# A nanobody against a helix and strand of an IS110 family transposase

An arginine on a target helix was the most distinctive residue of the site, contacted by both CDR1 and CDR3 of the starting nanobody. Acidic loops and a hydrophobic patch lay nearby. The target was an IS110 family transposase from Bacillota, possibly a single domain of it. All structures and binding effects here, however plausible, were computed rather than measured.

Target: MKSILSVGMDVHKNSFSLCAYDGYTGEIVSESTFASDVKLVIKFIETLKSRYENDVEIKCGYEAGCLGYSLYKSLTARGVDCIILAPTTMQVSAKIRW

Starting nanobody: EVQLVESGGGLVQPGGSLRLSCTASGMTFRYNPSGWYRQAPGNQRELAATIRPSGRTKYADSVKGRFTISRDKNTVYLQMNSLKPEDTAVYYCHLNALDRYFNEVDYWGQGTQVTVSS

Co-folded model of the target and the binder:
């Protein structure tokens, strides 16, 4: 059975805090805080994939805020499976690029 | 502050069995690659068995079918059956962890002696 990791991102102007959870146990697998640089998010995710020998599904998520949709686009463009955790699912609305 | 403590080594006759245990403090085996390596006098340390976070295992050809690696949160085990004199070695517990910068860090136990002799 393929492993599942959920990666929560706490997004701030100058820093990202990431925490990977095991999808079955809910336990923390890895966590780190670093500069608000998408390449470091990629490094975090690829390191986890390598340790699982790519036998893992990783899903990332963050709450919408001042970074809005732009971070999502950057991550998706680099192949990261990412979702935005926002109240927009209750308010059918288009996010405006800022 | 990560410490690995092995136990379960000893003297056993050919054909016998031993179960090695390695308990980690300050770290977990469940989400970190880990395993057992062994070193006979005059030889290089060599892989005996590994287990990955995915649950996949690998074994040296010389121990396949006789050794079984398993783990729980804080302990990794090596069940050694049908032991042969050639299995005589110091067995080392190994844990490959990540530091907060995602660099791999290898931790080793002090080793436990396994002697298979008549």
């Amino acid at each position: 059975m393929k492993s599942i990791l959920s990666v929560g991102m706490d997004v701030h102007k100058n820093s990202f805090s990431l925490c990977a959870y095991d999808g079955y146990t809910g336990e923390i697998v890895s966590e780190s805080t670093f500069a608000s640089d998408v390449k470091l998010v990629i490094k975090f995710i690829e390191t986890l994939k390598s340790r699982y020998e790519n036998d893992v599904e990783i899903k990332c998520g963050y709450e919408a805020g001042c970074l809005g949709y732009s971070l999502y686009k950057s991550l998706t463009a680099r192949g990261v499976d990412c979702i935005i955790l926002a109240p927009t699912t209750m308010q059918v609305s288009a996010k405006i690029r800022w | 502050e990560v410490q690995l403590v092995e136990s379960g080594g000893g003297l056993v006759q050919p054909g016998g069995s031993l179960r090695l245990s390695c308990t980690a403090s300050g770290m977990t085996f469940r989400y970190n690659p880990s395993g057992w390596y062994r070193q006979a006098p005059g030889n290089q340390r060599e892989l005996a068995a590994t287990i990955r976070p995915s649950g996949r295992t690998k074994y040296a050809d010389s121990v396949k079918g006789r050794f079984t690696i398993s783990r729980d949160k804080n302990t990794v085990y090596l069940q050694m059956n049908s032991l042969k004199p050639e299995d005589t070695a110091v067995y080392y517990c190994h844990l490959n962890a990540l530091d907060r910068y995602f660099n791999e860090v290898d931790y080793w136990g002090q080793g436990t002696q396994v002697t298979v002799s008549s």

Numbering is sequential along each chain, with no antibody scheme. Every change was made in the binder, on the best design so far, and compared with that design.

## The CDR3 and CDR1 contacts

Trial 1 was R56A+F102Y. Binder R56 grazed target E53 and D55, while F102 lay against target S32, F34, K43, F44 and T47. Computed binding went down sharply, and no reliable pose emerged. The added hydroxyl may have suited the largely nonpolar patch poorly, but the two changes were not separated.

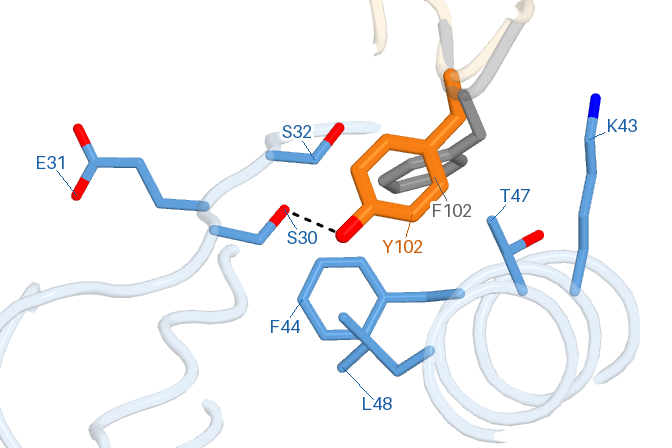
F102Y beside target S32, K43, F44 and T47, with the old side chain gray, the new one orange and target residues blue. Here and below, any dashes link polar atoms that lie close in one sampled model; only those that persist from model to model count as bonds in the text.

Trial 2, N96G, replaced a CDR3 asparagine that hydrogen-bonded to target R51 through both side chain and backbone. It was predicted to be strongly deleterious, leaving the placement uncertain. Glycine cannot make the side-chain bond and may also have loosened the loop.

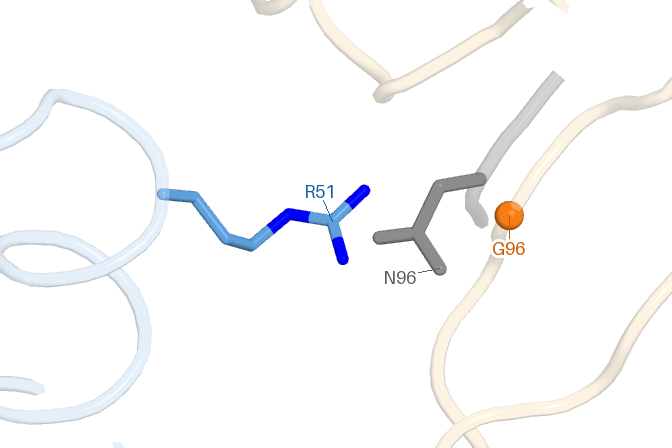
N96G beside target R51.

In trial 3, Y31D removed a CDR1 ring that rested on target D22, E27 and V29 and hydrogen-bonded to T25 and E27. The change was predicted to impair binding severely, with no dependable pose. Aspartate probably lost the packing while bringing negative charge to an acidic surface.

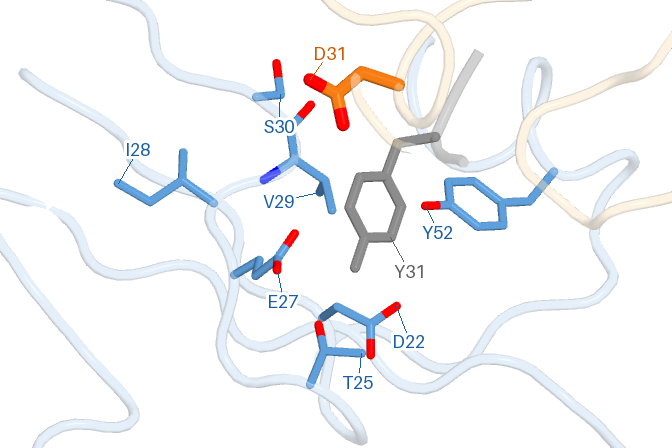
Y31D near target D22, T25, E27 and V29.

## The aromatic residues of the target and their surroundings

Trial 4 was S54T+D99E. Binder S54 only brushed target S3, Y52, E53 and D55, and D99 had no persistent contact. The pair was predicted to be beneficial and was carried forward. T54 packed against target Y52, E99 still made no lasting contact, and binder P33 eased off target R51. Threonine's extra methyl group is a plausible cause, although it was not tested alone.

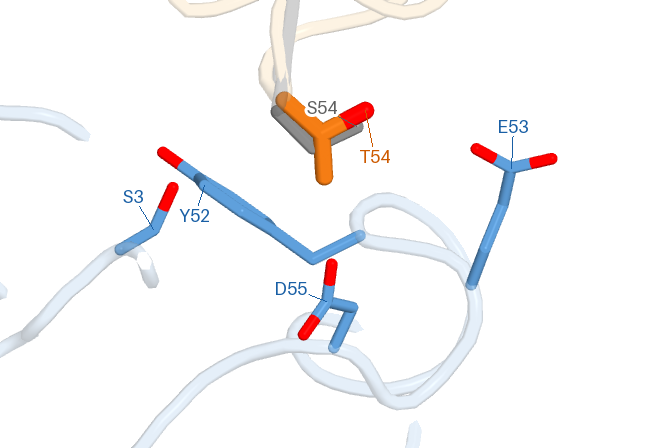
S54T near target S3, Y52, E53 and D55.

Trial 5, Y31F+P33Q, altered the tyrosine bonded to target T25 and E27 and a proline now marginally touching target R51. Computed binding fell steeply, and the nanobody could not be placed reliably. Losing either the hydroxyl's hydrogen bonds or proline's rigidity could account for this.

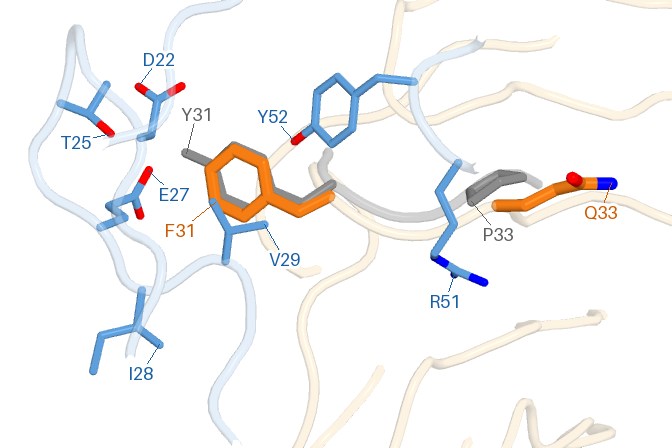
Y31F+P33Q near target T25, E27, V29 and R51.

Trial 6 combined R100M+F102M. Binder R100 had no stable contact at this stage, and F102 packed against target F34, L40, K43 and F44. Computed binding went up, and both changes were kept. M100 lay on target E31 and S32, while M102 retained the patch and made a backbone hydrogen bond to target S32. Binder P33 and R52 also packed on target R51, and R52 bonded to the target S50 backbone. Flexible methionines may have let CDR3 settle along the strand, though neither can be credited alone.

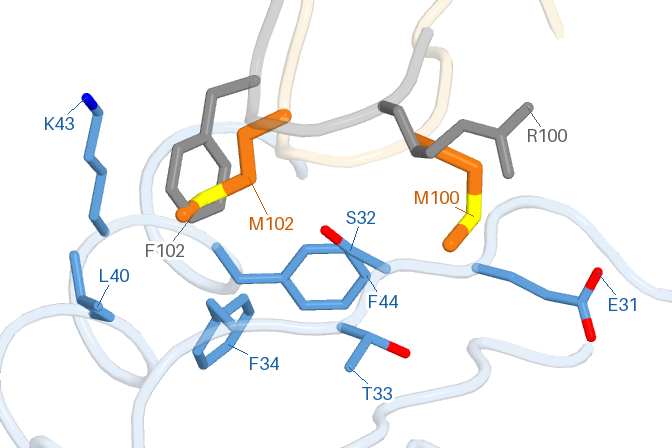
R100M+F102M beside target E31, S32, F34, L40 and F44.

## The acidic loop and the adjoining helix

Trial 7 was R52G+R56K, both in CDR2. Binder R52 hydrogen-bonded to the backbone of target S50 and R51, packed on R51 and E53, and formed a salt bridge with E53. Binder R56 bridged to target E53 and D55. The pair was predicted to be highly deleterious. G52 made no lasting contact, K56 hardly reached target E53, and binder M100 and Y101 lost contacts with the strand. Weakening both CDR2 contacts together may have shifted the nanobody.

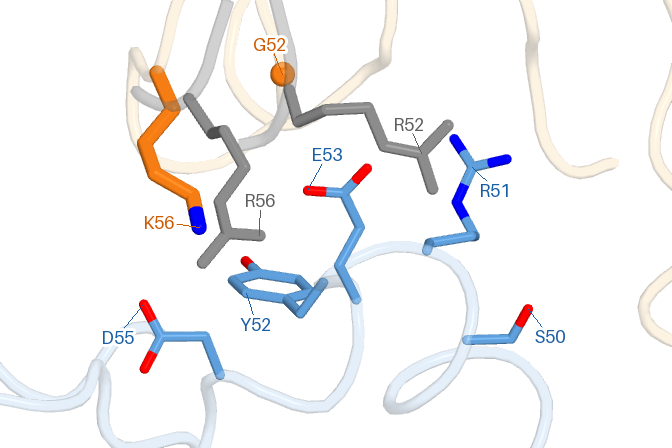
R52G+R56K near target S50, R51, E53 and D55.

Trial 8, R56K+L98D, changed the same bridging arginine and a CDR3 leucine lying on target T47 and R51. A large drop in computed binding followed, with no trustworthy pose. Although aspartate can pair with arginine, this spot probably needed nonpolar packing on the arginine's stem. R56K may also have contributed.

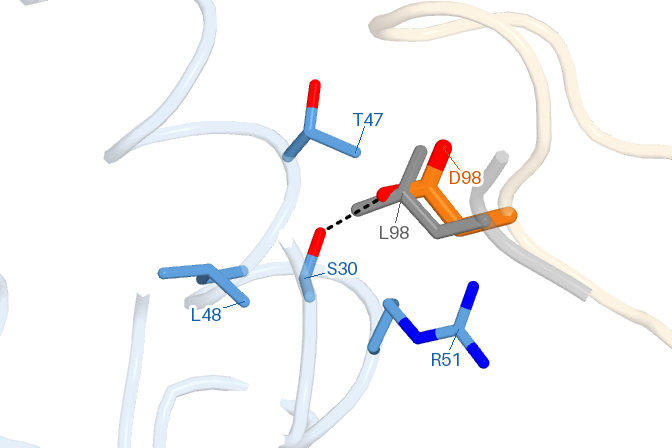
L98D near target T47, L48 and R51.

Trial 9, R56K+L98Y, again altered the bridges to target E53 and D55 and the packing on T47 and R51. It was predicted to impair binding greatly and gave no settled pose. Tyrosine may have been too bulky, but R56K again confounded the result.

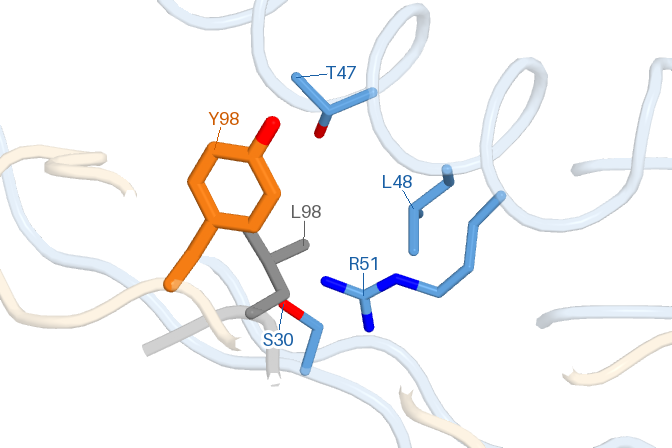
L98Y near target T47, L48 and R51.

In trial 10, R52Q+L98N put amides in place of the arginine paired with target E53 and the leucine on target T47 and R51. Computed binding went far down, and the pose was unresolved. Either polar replacement could have cost nonpolar packing.

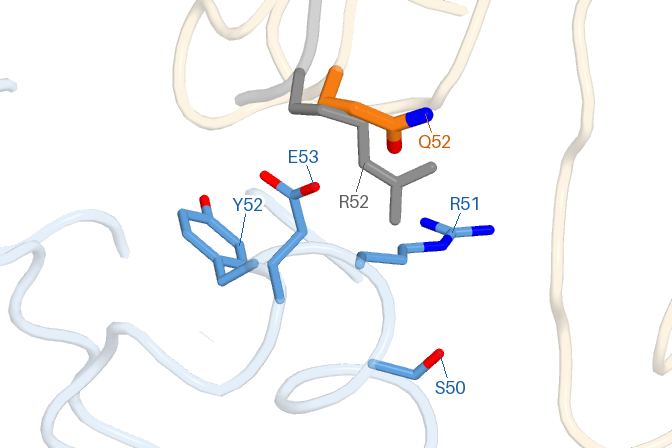
R52Q near target S50, R51, Y52 and E53.

## The hydrophobic patch and the end of the helix

Trial 11, M102W, replaced the methionine that lay on target F34, L40, K43 and F44 and bonded through its backbone to S32. It was predicted to be deleterious. Tryptophan kept the patch and reached target T47, but the backbone bond disappeared, as did binder M100's packing on target E31 and S32. The large ring probably pushed CDR3 off the strand.

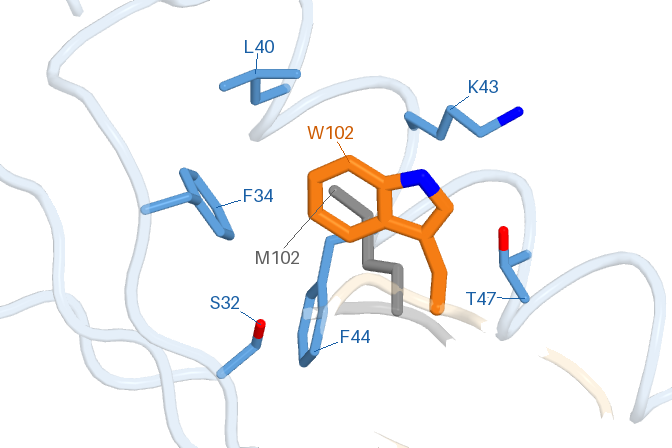
M102W beside target S32, F34, L40, F44 and T47.

Trial 12, R56S, removed the salt bridges to target E53 and D55. The change was predicted to be neutral and was not adopted. Serine hydrogen-bonded to target E53, suggesting that the bridges were dispensable, at least with a polar replacement.

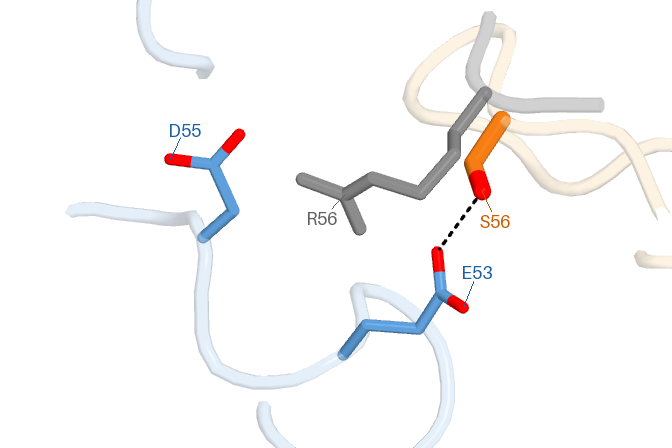
R56S beside target E53 and D55.

Trial 13 was P33E+P53T, replacing binder prolines that rested on target R51 and Y52, respectively. It was predicted to be very deleterious, and no convincing pose was found. The prolines may have supplied loop shape as well as packing, but their roles were not separated.

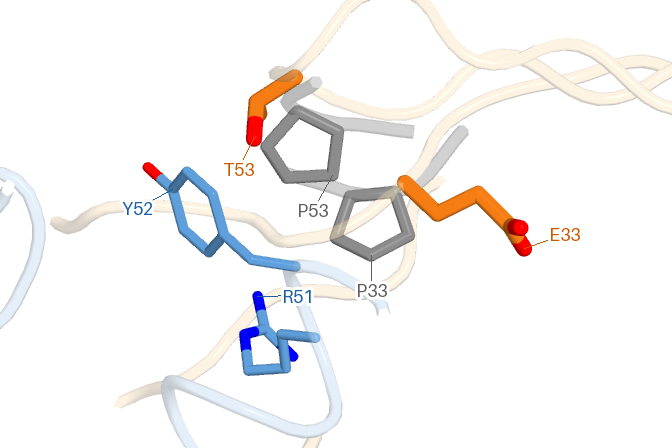
P33E+P53T near target R51 and Y52, with the variant laid onto the earlier design's pose.

Trial 14, R52I, exchanged the arginine that bonded to the target S50 and R51 backbone and formed a salt bridge with E53. It was predicted to improve binding and was retained. Isoleucine simply packed on target E53, and binder M100 gained contact with target T33. Exposed polar bonds can contribute little because water competes for them. Nonpolar bulk may have mattered more here, consistent with the earlier glycine and glutamine variants, though both carried second changes.

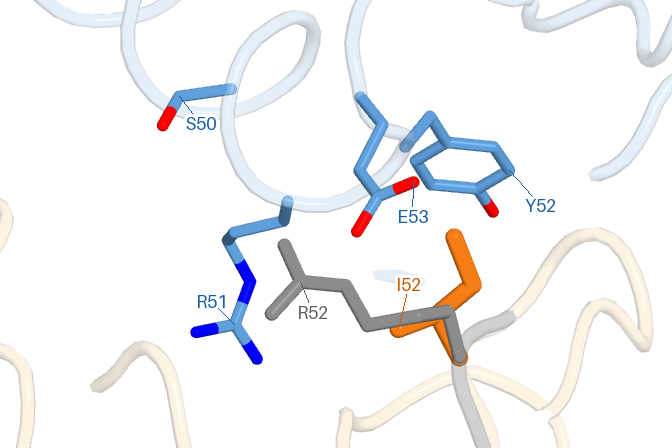
R52I beside target S50, R51, Y52 and E53.

Trial 15, P33K+L98F, changed two residues that packed on target R51, with the leucine also touching T47. Computed binding declined markedly. K33 lay against target E53, and F98 kept the leucine's partners. Despite some new contacts elsewhere, binder N96 lost its backbone bond to target R51, and binder R56 and K73 lost salt bridges to target E53 and E27. Either larger side chain could have displaced the interface.

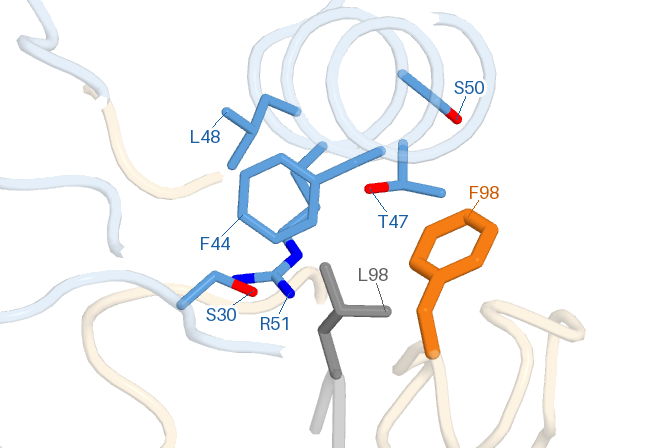
L98F near target F44, T47, L48 and R51.

Trial 16, L98I, substituted an isomer for the leucine on target T47 and R51. It was predicted to impair binding strongly. Isoleucine touched the same residues, but binder M100 lost its packing on target S32 and T33. Branching closer to the backbone may have distorted CDR3, although the contacts alone hardly explain so large an effect.

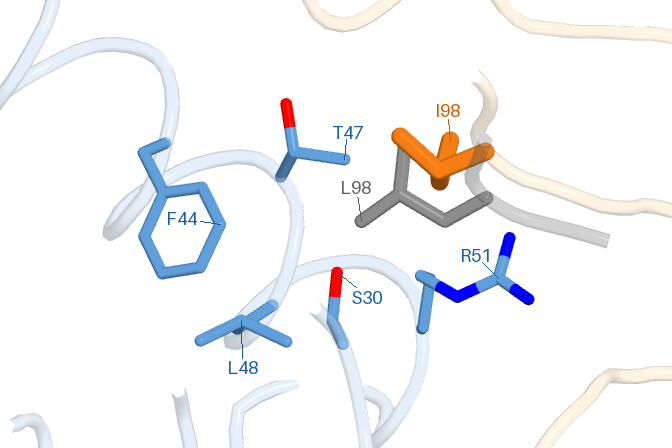
L98I near target F44, T47, L48 and R51.

## What the target wants from a binder

The best design overall came from trial 14 and carried R52I+S54T+D99E+R100M+F102M. It had a confidently modelled interface and was predicted to bind far better than the starting nanobody.

Final nanobody: EVQLVESGGGLVQPGGSLRLSCTASGMTFRYNPSGWYRQAPGNQRELAATIIPTGRTKYADSVKGRFTISRDKNTVYLQMNSLKPEDTAVYYCHLNALEMYMNEVDYWGQGTQVTVSS

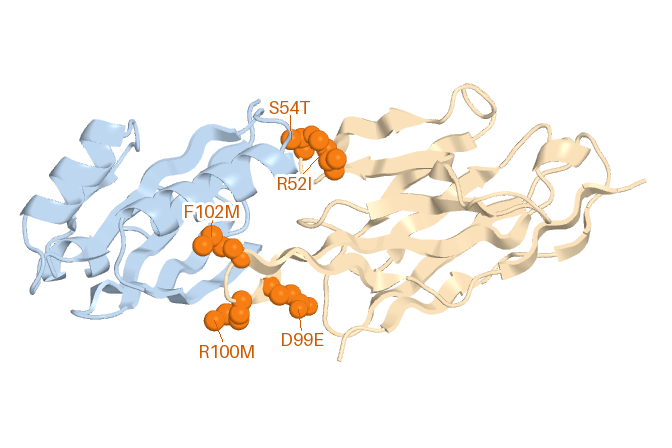
The final complex, with the target pale blue, the binder pale orange and side chains that differ from the start as orange spheres.

The predictions favor surrounding target R51 with hydrogen bonds from binder N32 and N96, a salt bridge from E104 and packing from P33 and L98. Position 98 appeared to need leucine's shape, since every variant there fared far worse, although only isoleucine was tested alone. Binder Y31 suited the acidic surface around target E27, where binder R30 and K73 added salt bridges.

They also favor isoleucine at binder position 52 against target E53, and proline and threonine at 53 and 54 against target Y52. Methionines at binder 100 and 102 together suited the strand and hydrophobic patch, while position 56 accepted arginine or serine. The predictions argue against aspartate at 31, glycine at 96, tryptophan at 102 and, less certainly, replacing either interface proline.